# Editing a minibinder against an acyl-CoA thioesterase

The target is an acyl-CoA thioesterase from Pseudomonadota.

Target sequence: MNLLLRYLILCLMLKSDKAKSSKPSYSDAIIRHYRILPHDMGFRHHVPNYRYLSFIELNIQQWLMQQRPTDKLGWVIASQQLTYIKESFLFDKLALRSQLLAWDKKYLYFRHEFWVKNDLNVVALTKIVLMLDGQVQPTSVIVQQDEQAHPVIKTWQDNLNEIKKLTPIK

Starting binder: SKEKAKKIAKILAEIFKADRKAMKLMEEFEESNEGGGDEEEAEKQMEEIMAAYEEVMSKVDELEEIKAQ

Here is the predicted structure of the unmutated complex.
Amino acid sequence: MNLLLRYLILCLMLKSDKAKSSKPSYSDAIIRHYRILPHDMGFRHHVPNYRYLSFIELNIQQWLMQQRPTDKLGWVIASQQLTYIKESFLFDKLALRSQLLAWDKKYLYFRHEFWVKNDLNVVALTKIVLMLDGQVQPTSVIVQQDEQAHPVIKTWQDNLNEIKKLTPIK
Amino acid sequence: SKEKAKKIAKILAEIFKADRKAMKLMEEFEESNEGGGDEEEAEKQMEEIMAAYEEVMSKVDELEEIKAQ
Repeated sequence: MNLLLRYLILCLMLKSDKAKSSKPSYSDAIIRHYRILPHDMGFRHHVPNYRYLSFIELNIQQWLMQQRPTDKLGWVIASQQLTYIKESFLFDKLALRSQLLAWDKKYLYFRHEFWVKNDLNVVALTKIVLMLDGQVQPTSVIVQQDEQAHPVIKTWQDNLNEIKKLTPIK
Repeated sequence: SKEKAKKIAKILAEIFKADRKAMKLMEEFEESNEGGGDEEEAEKQMEEIMAAYEEVMSKVDELEEIKAQ
């Protein structure tokens, strides 16, 4: 519900920007600012941990809208990791810095940082899959190389693989 | 000061009210445009939503100015 307001704002702003400027590279950082408003808050006096995921989705959506060869190309999250370093509060102005860090033939991996002034409050990784008409699309529809590795992503993938080996909770 | 605190309390109330209004307008937009709808009415609703959002942001700016005094 409240994400849809910010999503509408994003779409309107990008429509204006598309008329003005050259297309950014898929490796360029996406930097957006999000003022924490009352509807972003939960029960406590700080930004709820789940709200950061909403802002990440907006940054990735902007990246996709700027890079996709067709407006029909969508995306879904395959995995995410967030680390909460410091709390953010009502009316804080969050600077979300997102960048495509790595990819293989199927997955794109983004790195994210949430800053309030000079404080780094949250860091995150997001693994996504591109989708068109319900079908997974190769990353080559956007990126030029079949693969770009990164040691941080390699470590994260090793951890995810070990999680899959765990015996199901009974 | 006491006057600064009164100004802050007033603007906070206005921000919360404006934020609720923006959220209500967004909910109405979703309901009216589920499964398509009149494009002219949808554009008018989007303009109203943008104006409400801009009002919220303007009032937050006012709050920050008062706090900085």

All structures and outcomes here are computed predictions about the interface, not measurements.

## 1. M26Q+M46R+Y53R+M57H

Binder M26 touches target L4 and L5, M46 target L8, Y53 target I9, and M57 target R35 and L37. Should you prioritize M26Q+M46R+Y53R+M57H?

No, predicted binding falls, so the starting design stays. Q26 hydrogen-bonds to the backbone of target M1, but H57 loses target L37 and R53 sits near target R6. Like charges and added polarity against a greasy helix probably hurt.

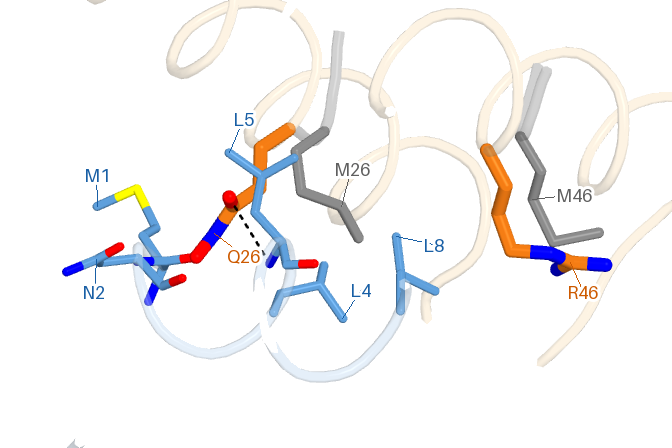
M26Q and M46R, with old side chains gray, new ones orange, and target residues including M1, L5 and L8 blue. Throughout, dashed lines are the polar contacts of just the one model drawn; the description keeps to bonds found in a majority of the models.

## 2. F16Y+M26V

Binder F16 rests on target P38 and L90, and M26 on target L4 and L5. Does F16Y+M26V gain affinity?

Yes, predicted affinity improves, making this the best design so far. Both positions keep their partners, while binder F29 gains target L8 and Y53 gains target L5, though I49 loses target L8. The compact valine may let the helices settle together, but neither edit is tested alone.

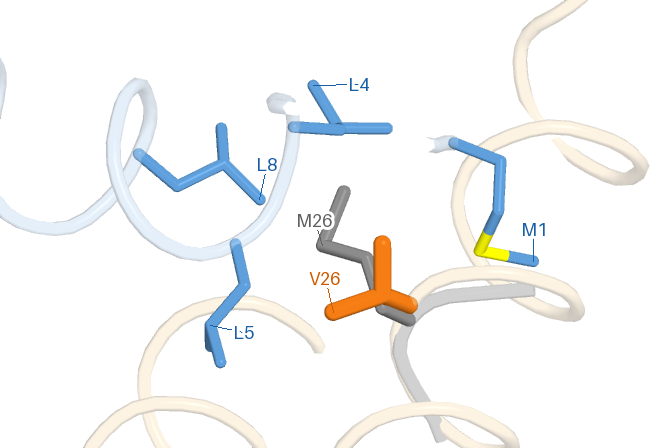
M26V beside target L4, L5 and L8.

## 3. K6R+I49A+Y53E+K59L

Binder K6 and K59 lack steady contacts, I49 grazes target L5 and L8, and Y53 covers target L5 and I9. Does K6R+I49A+Y53E+K59L leave affinity intact?

No, modelled affinity drops, and the edits are discarded. E53 loses target I9, A49 only brushes target L5, and binder R6 and L59 stay unengaged. Reduced hydrophobic cover is the likely cost.

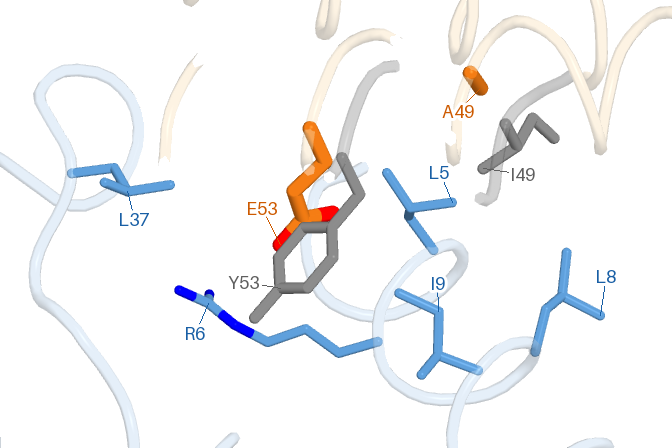
Y53E and I49A near target L5, L8 and I9.

## 4. D19H+M50V+V56L+V60K

Binder D19 hydrogen-bonds to the side chain and backbone of target H39. M50 meets target I9 and L12, V56 target L37, and V60 target R35 and F91. Is D19H+M50V+V56L+V60K worth making first?

No, predicted binding falls sharply, and no reliable binding arrangement emerges. Removing the aspartate and placing lysine near the target's positive R35 may both contribute.

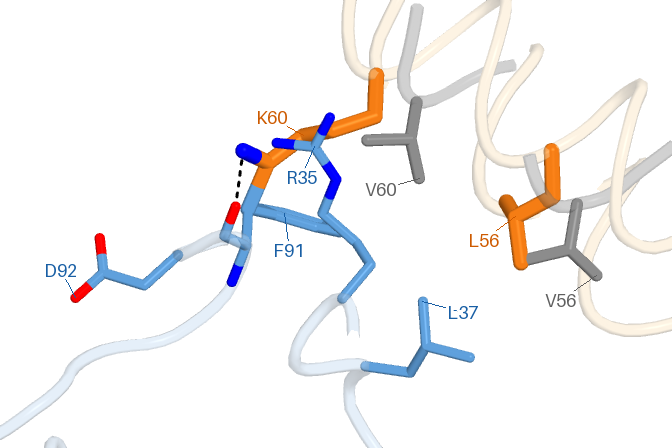
V60K and V56L with target R35, L37 and F91.

## 5. V56I+V60I

Binder V56 lies against target L37, and V60 against target R35 and F91. Does V56I+V60I raise affinity?

No, computed affinity is about unchanged, so the valines stay. I60 keeps both partners, while I56 only skims target L37. This patch seems to tolerate slightly larger aliphatic residues without rewarding them.

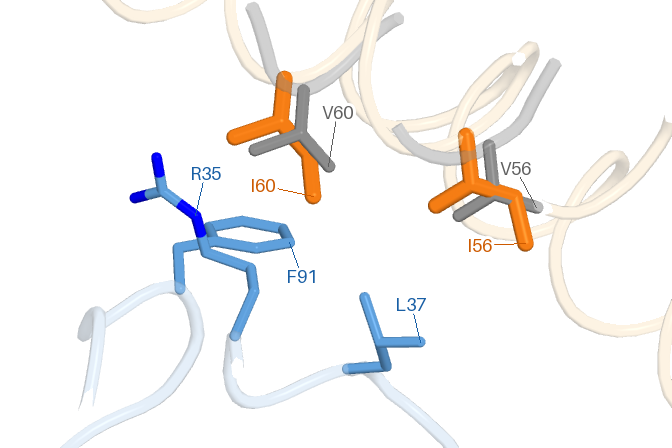
V60I and V56I beside target R35, L37 and F91.

## 6. I15V+D19N+V60P+D61F

Binder I15 touches target P38 and F91, D19 target P38 and H39, and V60 target R35 and F91. D61 grazes target R35. Does affinity survive I15V+D19N+V60P+D61F?

No, predicted affinity drops steeply, and the binder's placement becomes uncertain. Proline probably disrupts the second helix, and asparagine lacks the charge that may suit target H39.

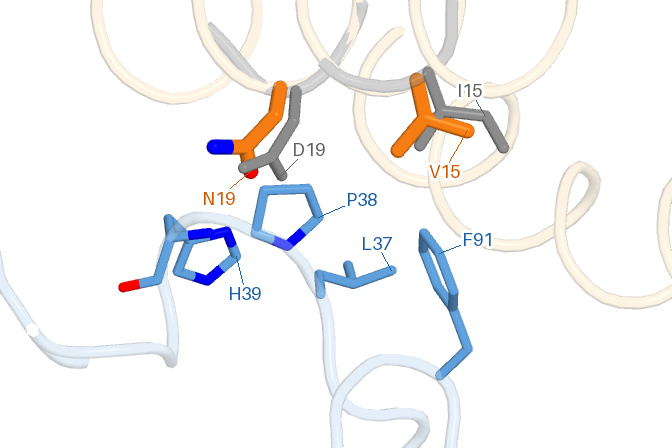
D19N and I15V near target P38, H39 and F91, overlaid on the earlier design's pose.

## 7. M23G+F29D+E30H+D61N

Binder M23 contacts target L5 and H39, F29 target L8, and E30 target L4, while D61 brushes target R35. Should M23G+F29D+E30H+D61N get priority?

No, expected binding is far weaker, with no dependable model of the contacts. Glycine may loosen the first helix, and aspartate is probably a poor partner for leucine.

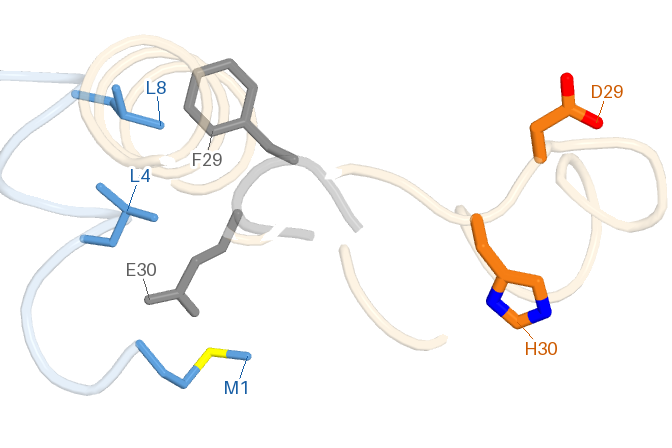
E30H and F29D near target L4 and L8, overlaid on the earlier design's pose.

## 8. K17A+E64D

Binder K17 has no steady target partner, and E64 only skims target R35 and F91. Does K17A+E64D bring an affinity gain?

Yes, modelled affinity improves, and both edits carry forward. D64 forms a salt bridge with target R35, perhaps because the shorter side chain positions its charge better. A17 remains unengaged, though alanine could help by stabilizing the helix.

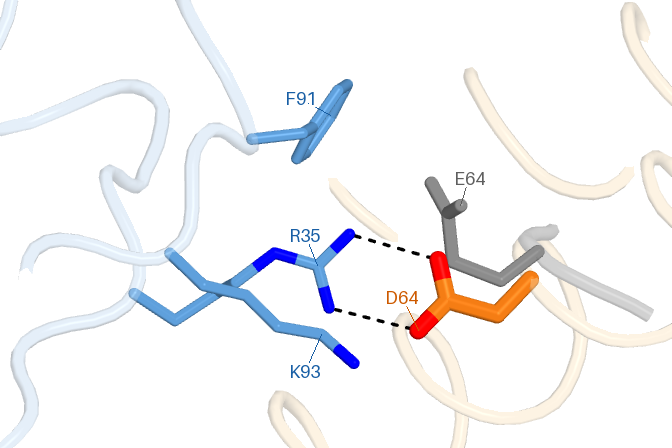
E64D with target R35, F91 and K93.

## 9. M57F+L63I

Binder M57 lies across target R35 and L37, and L63 against target F91. Does M57F+L63I preserve affinity?

No, predicted affinity drops greatly, so neither edit stays. F57 keeps both partners and binder Y53 gains a hydrogen bond to target R6, but I63 loses target F91. Isoleucine's different branching may leave a gap, and the rigid ring may fit less well than methionine.

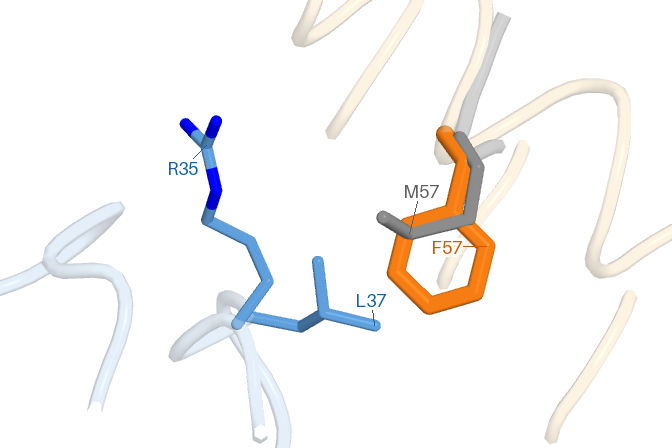
M57F beside target R35 and L37.

## 10. A22M+E30D+E47Q+M50I

Binder A22 hardly reaches target L5, E30 touches target L4, E47 lacks steady contact, and M50 meets target I9 and L12. Should you prioritize A22M+E30D+E47Q+M50I?

Yes, predicted binding rises, giving a new best design so far. M22 settles against target L5, and binder M23 gains target M1. D30 keeps target L4, I50 keeps only target L12, and Y53 loses target L5. The longer side chain at 22 plausibly fills a hydrophobic gap, although its effect is not isolated.

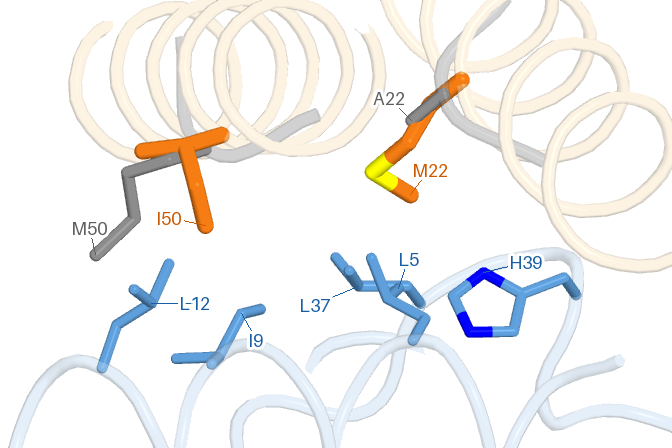
M50I and A22M near target L5, I9 and L12.

## 11. F29V+V60T

Binder F29 leans on target L8, and V60 on target R35 and F91. Does F29V+V60T increase affinity?

No, it reduces computed affinity and is dropped. V29 loses its contact and T60 keeps only target F91. The lost packing apparently outweighs a new salt bridge between binder D64 and target K93.

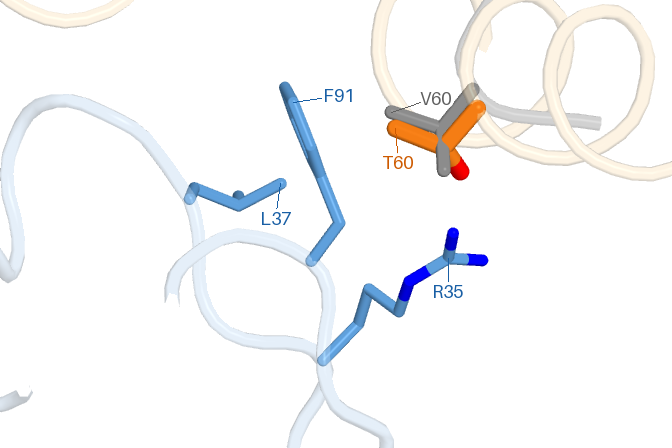
V60T with target R35, L37 and F91.

## 12. I15V+Y16K+D19I+D64E

Binder I15, Y16 and D19 surround target P38 and touch target F91, L90 and H39, respectively. D64 pairs with target R35. Does I15V+Y16K+D19I+D64E leave affinity intact?

No, expected affinity falls a long way, and the binder cannot be placed reliably. Isoleucine cannot make aspartate's hydrogen bonds, and lysine lacks tyrosine's flat face, so the grip on this target loop probably suffers.

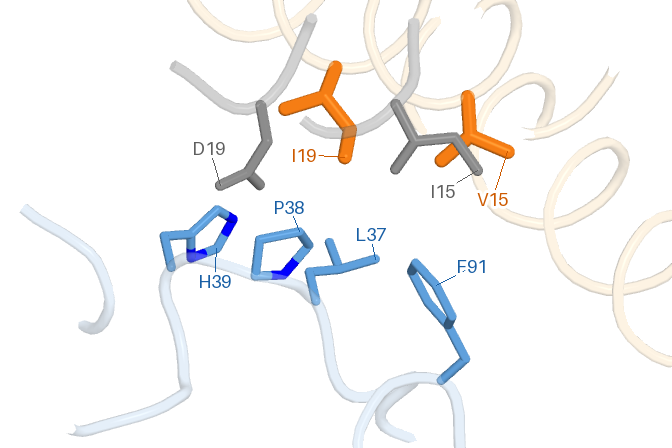
D19I and I15V beside target P38, H39 and F91.

## 13. D19H+Y53I

Binder D19 hydrogen-bonds to target H39, and Y53 covers target I9. Does D19H+Y53I deserve priority?

No, predicted binding is much weaker. H19 still bonds to the side chain of target H39 but not its backbone, and I53 only grazes target I9. Binder I15 loses target P38 and Y16 loses target L90, suggesting that the bulkier histidine shifts its neighbours.

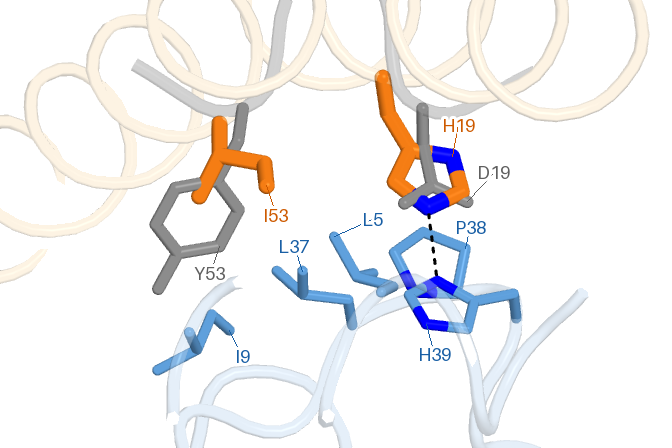
D19H and Y53I near target I9, P38 and H39.

## 14. D19H+D30K

Binder D19 sits against target P38 and H39, and D30 against target L4. Does D19H+D30K gain affinity?

No, modelled affinity decreases. K30 keeps target L4, but H19 again misses the backbone bond, and its neighbours lose the same contacts. The repetition implicates histidine, and the milder fall hints that Y53I adds its own cost in variant 13.

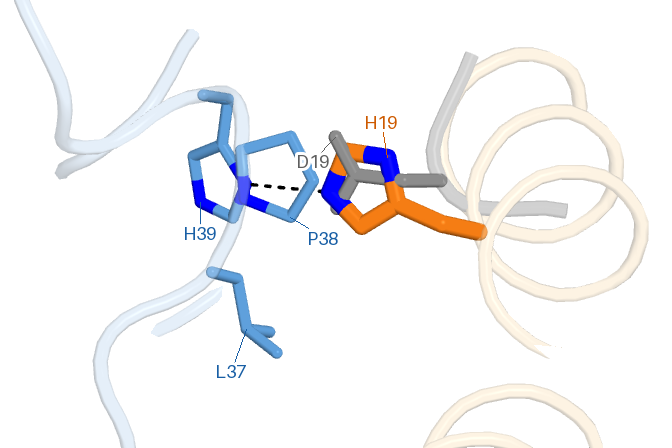
D19H with target L37, P38 and H39.

## 15. D19E+M22Y+V26E+V60F

Binder D19 bonds to target H39, M22 touches target L5, V26 target L4 and L5, and V60 target R35 and F91. Does affinity hold with D19E+M22Y+V26E+V60F?

No, predicted affinity drops heavily, leaving no trustworthy picture of the contacts. E19 may be too long despite keeping the charge, E26 would put charge against leucines, and the rings may crowd the interface.

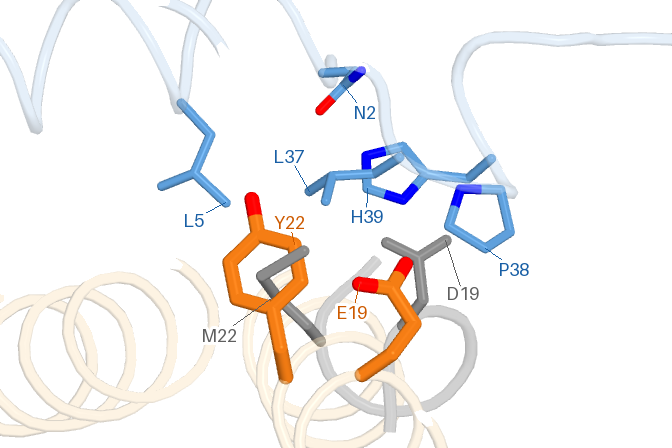
D19E and M22Y near target L5, P38 and H39.

## 16. Y16L+M23Y

Binder Y16 spans target P38 and L90, while M23 touches target M1, L5 and H39. Should Y16L+M23Y be a priority?

No, computed binding falls sharply. L16 loses target L90, and Y23 loses target L5 while hydrogen-bonding to the backbone of target N2. That bond seemingly cannot repay the lost hydrophobic packing.

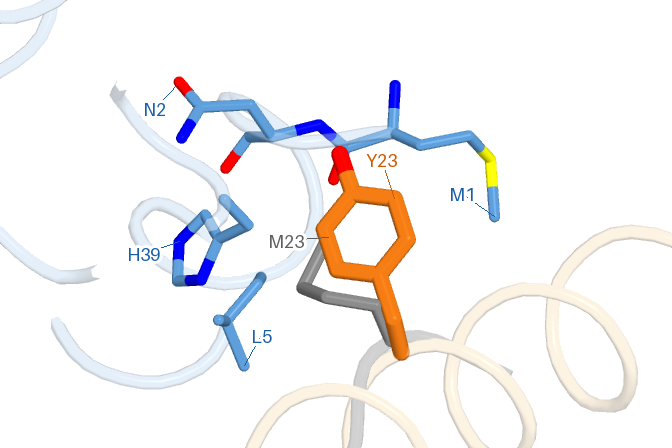
M23Y beside target M1, N2, L5 and H39.

## What this target wants

The best design overall is variant 10, predicted to bind far better than the start. It carries F16Y+K17A+A22M+M26V+E30D+E47Q+M50I+E64D.

Final binder: SKEKAKKIAKILAEIYAADRKMMKLVEEFDESNEGGGDEEEAEKQMQEIIAAYEEVMSKVDELDEIKAQ

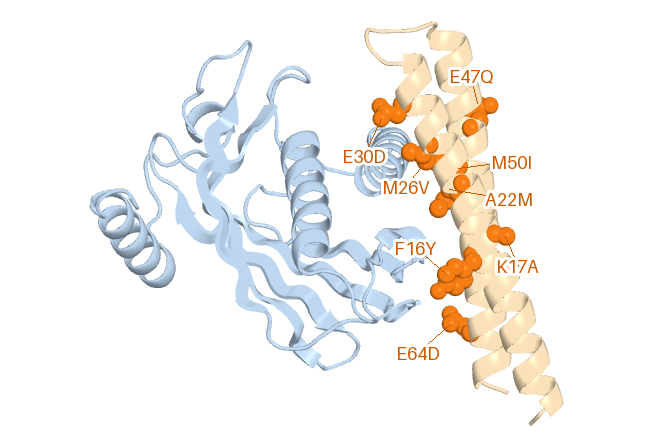
The final complex, with the target pale blue, the binder pale orange and side chains that differ from the start as orange spheres.

Because the edits come in groups, preferences at single positions are inferences. At the target's loops, the predictions favor binder D19, which bonds to both the backbone and side chain of target H39. Every variant replacing it fares worse. Around it, they favor an aromatic at binder 16 for target P38 and L90, and aliphatic side chains at 12, 15, 60 and 63 for target F91. Binder V56 and M57 cover target L37, and a short acidic side chain at 64 pairs with target R35.

Along the target's helix bearing L4, L5, L8, I9 and L12, the predictions favor hydrophobic cover from binder M22, M23, V26, F29, M46, I50 and Y53, with D30 at the edge. They argue against adding charge within this patch, giving up the rings at 16, 29 or 53, putting glycine or proline into the contacting helices, and trading hydrophobic packing for a new polar bond.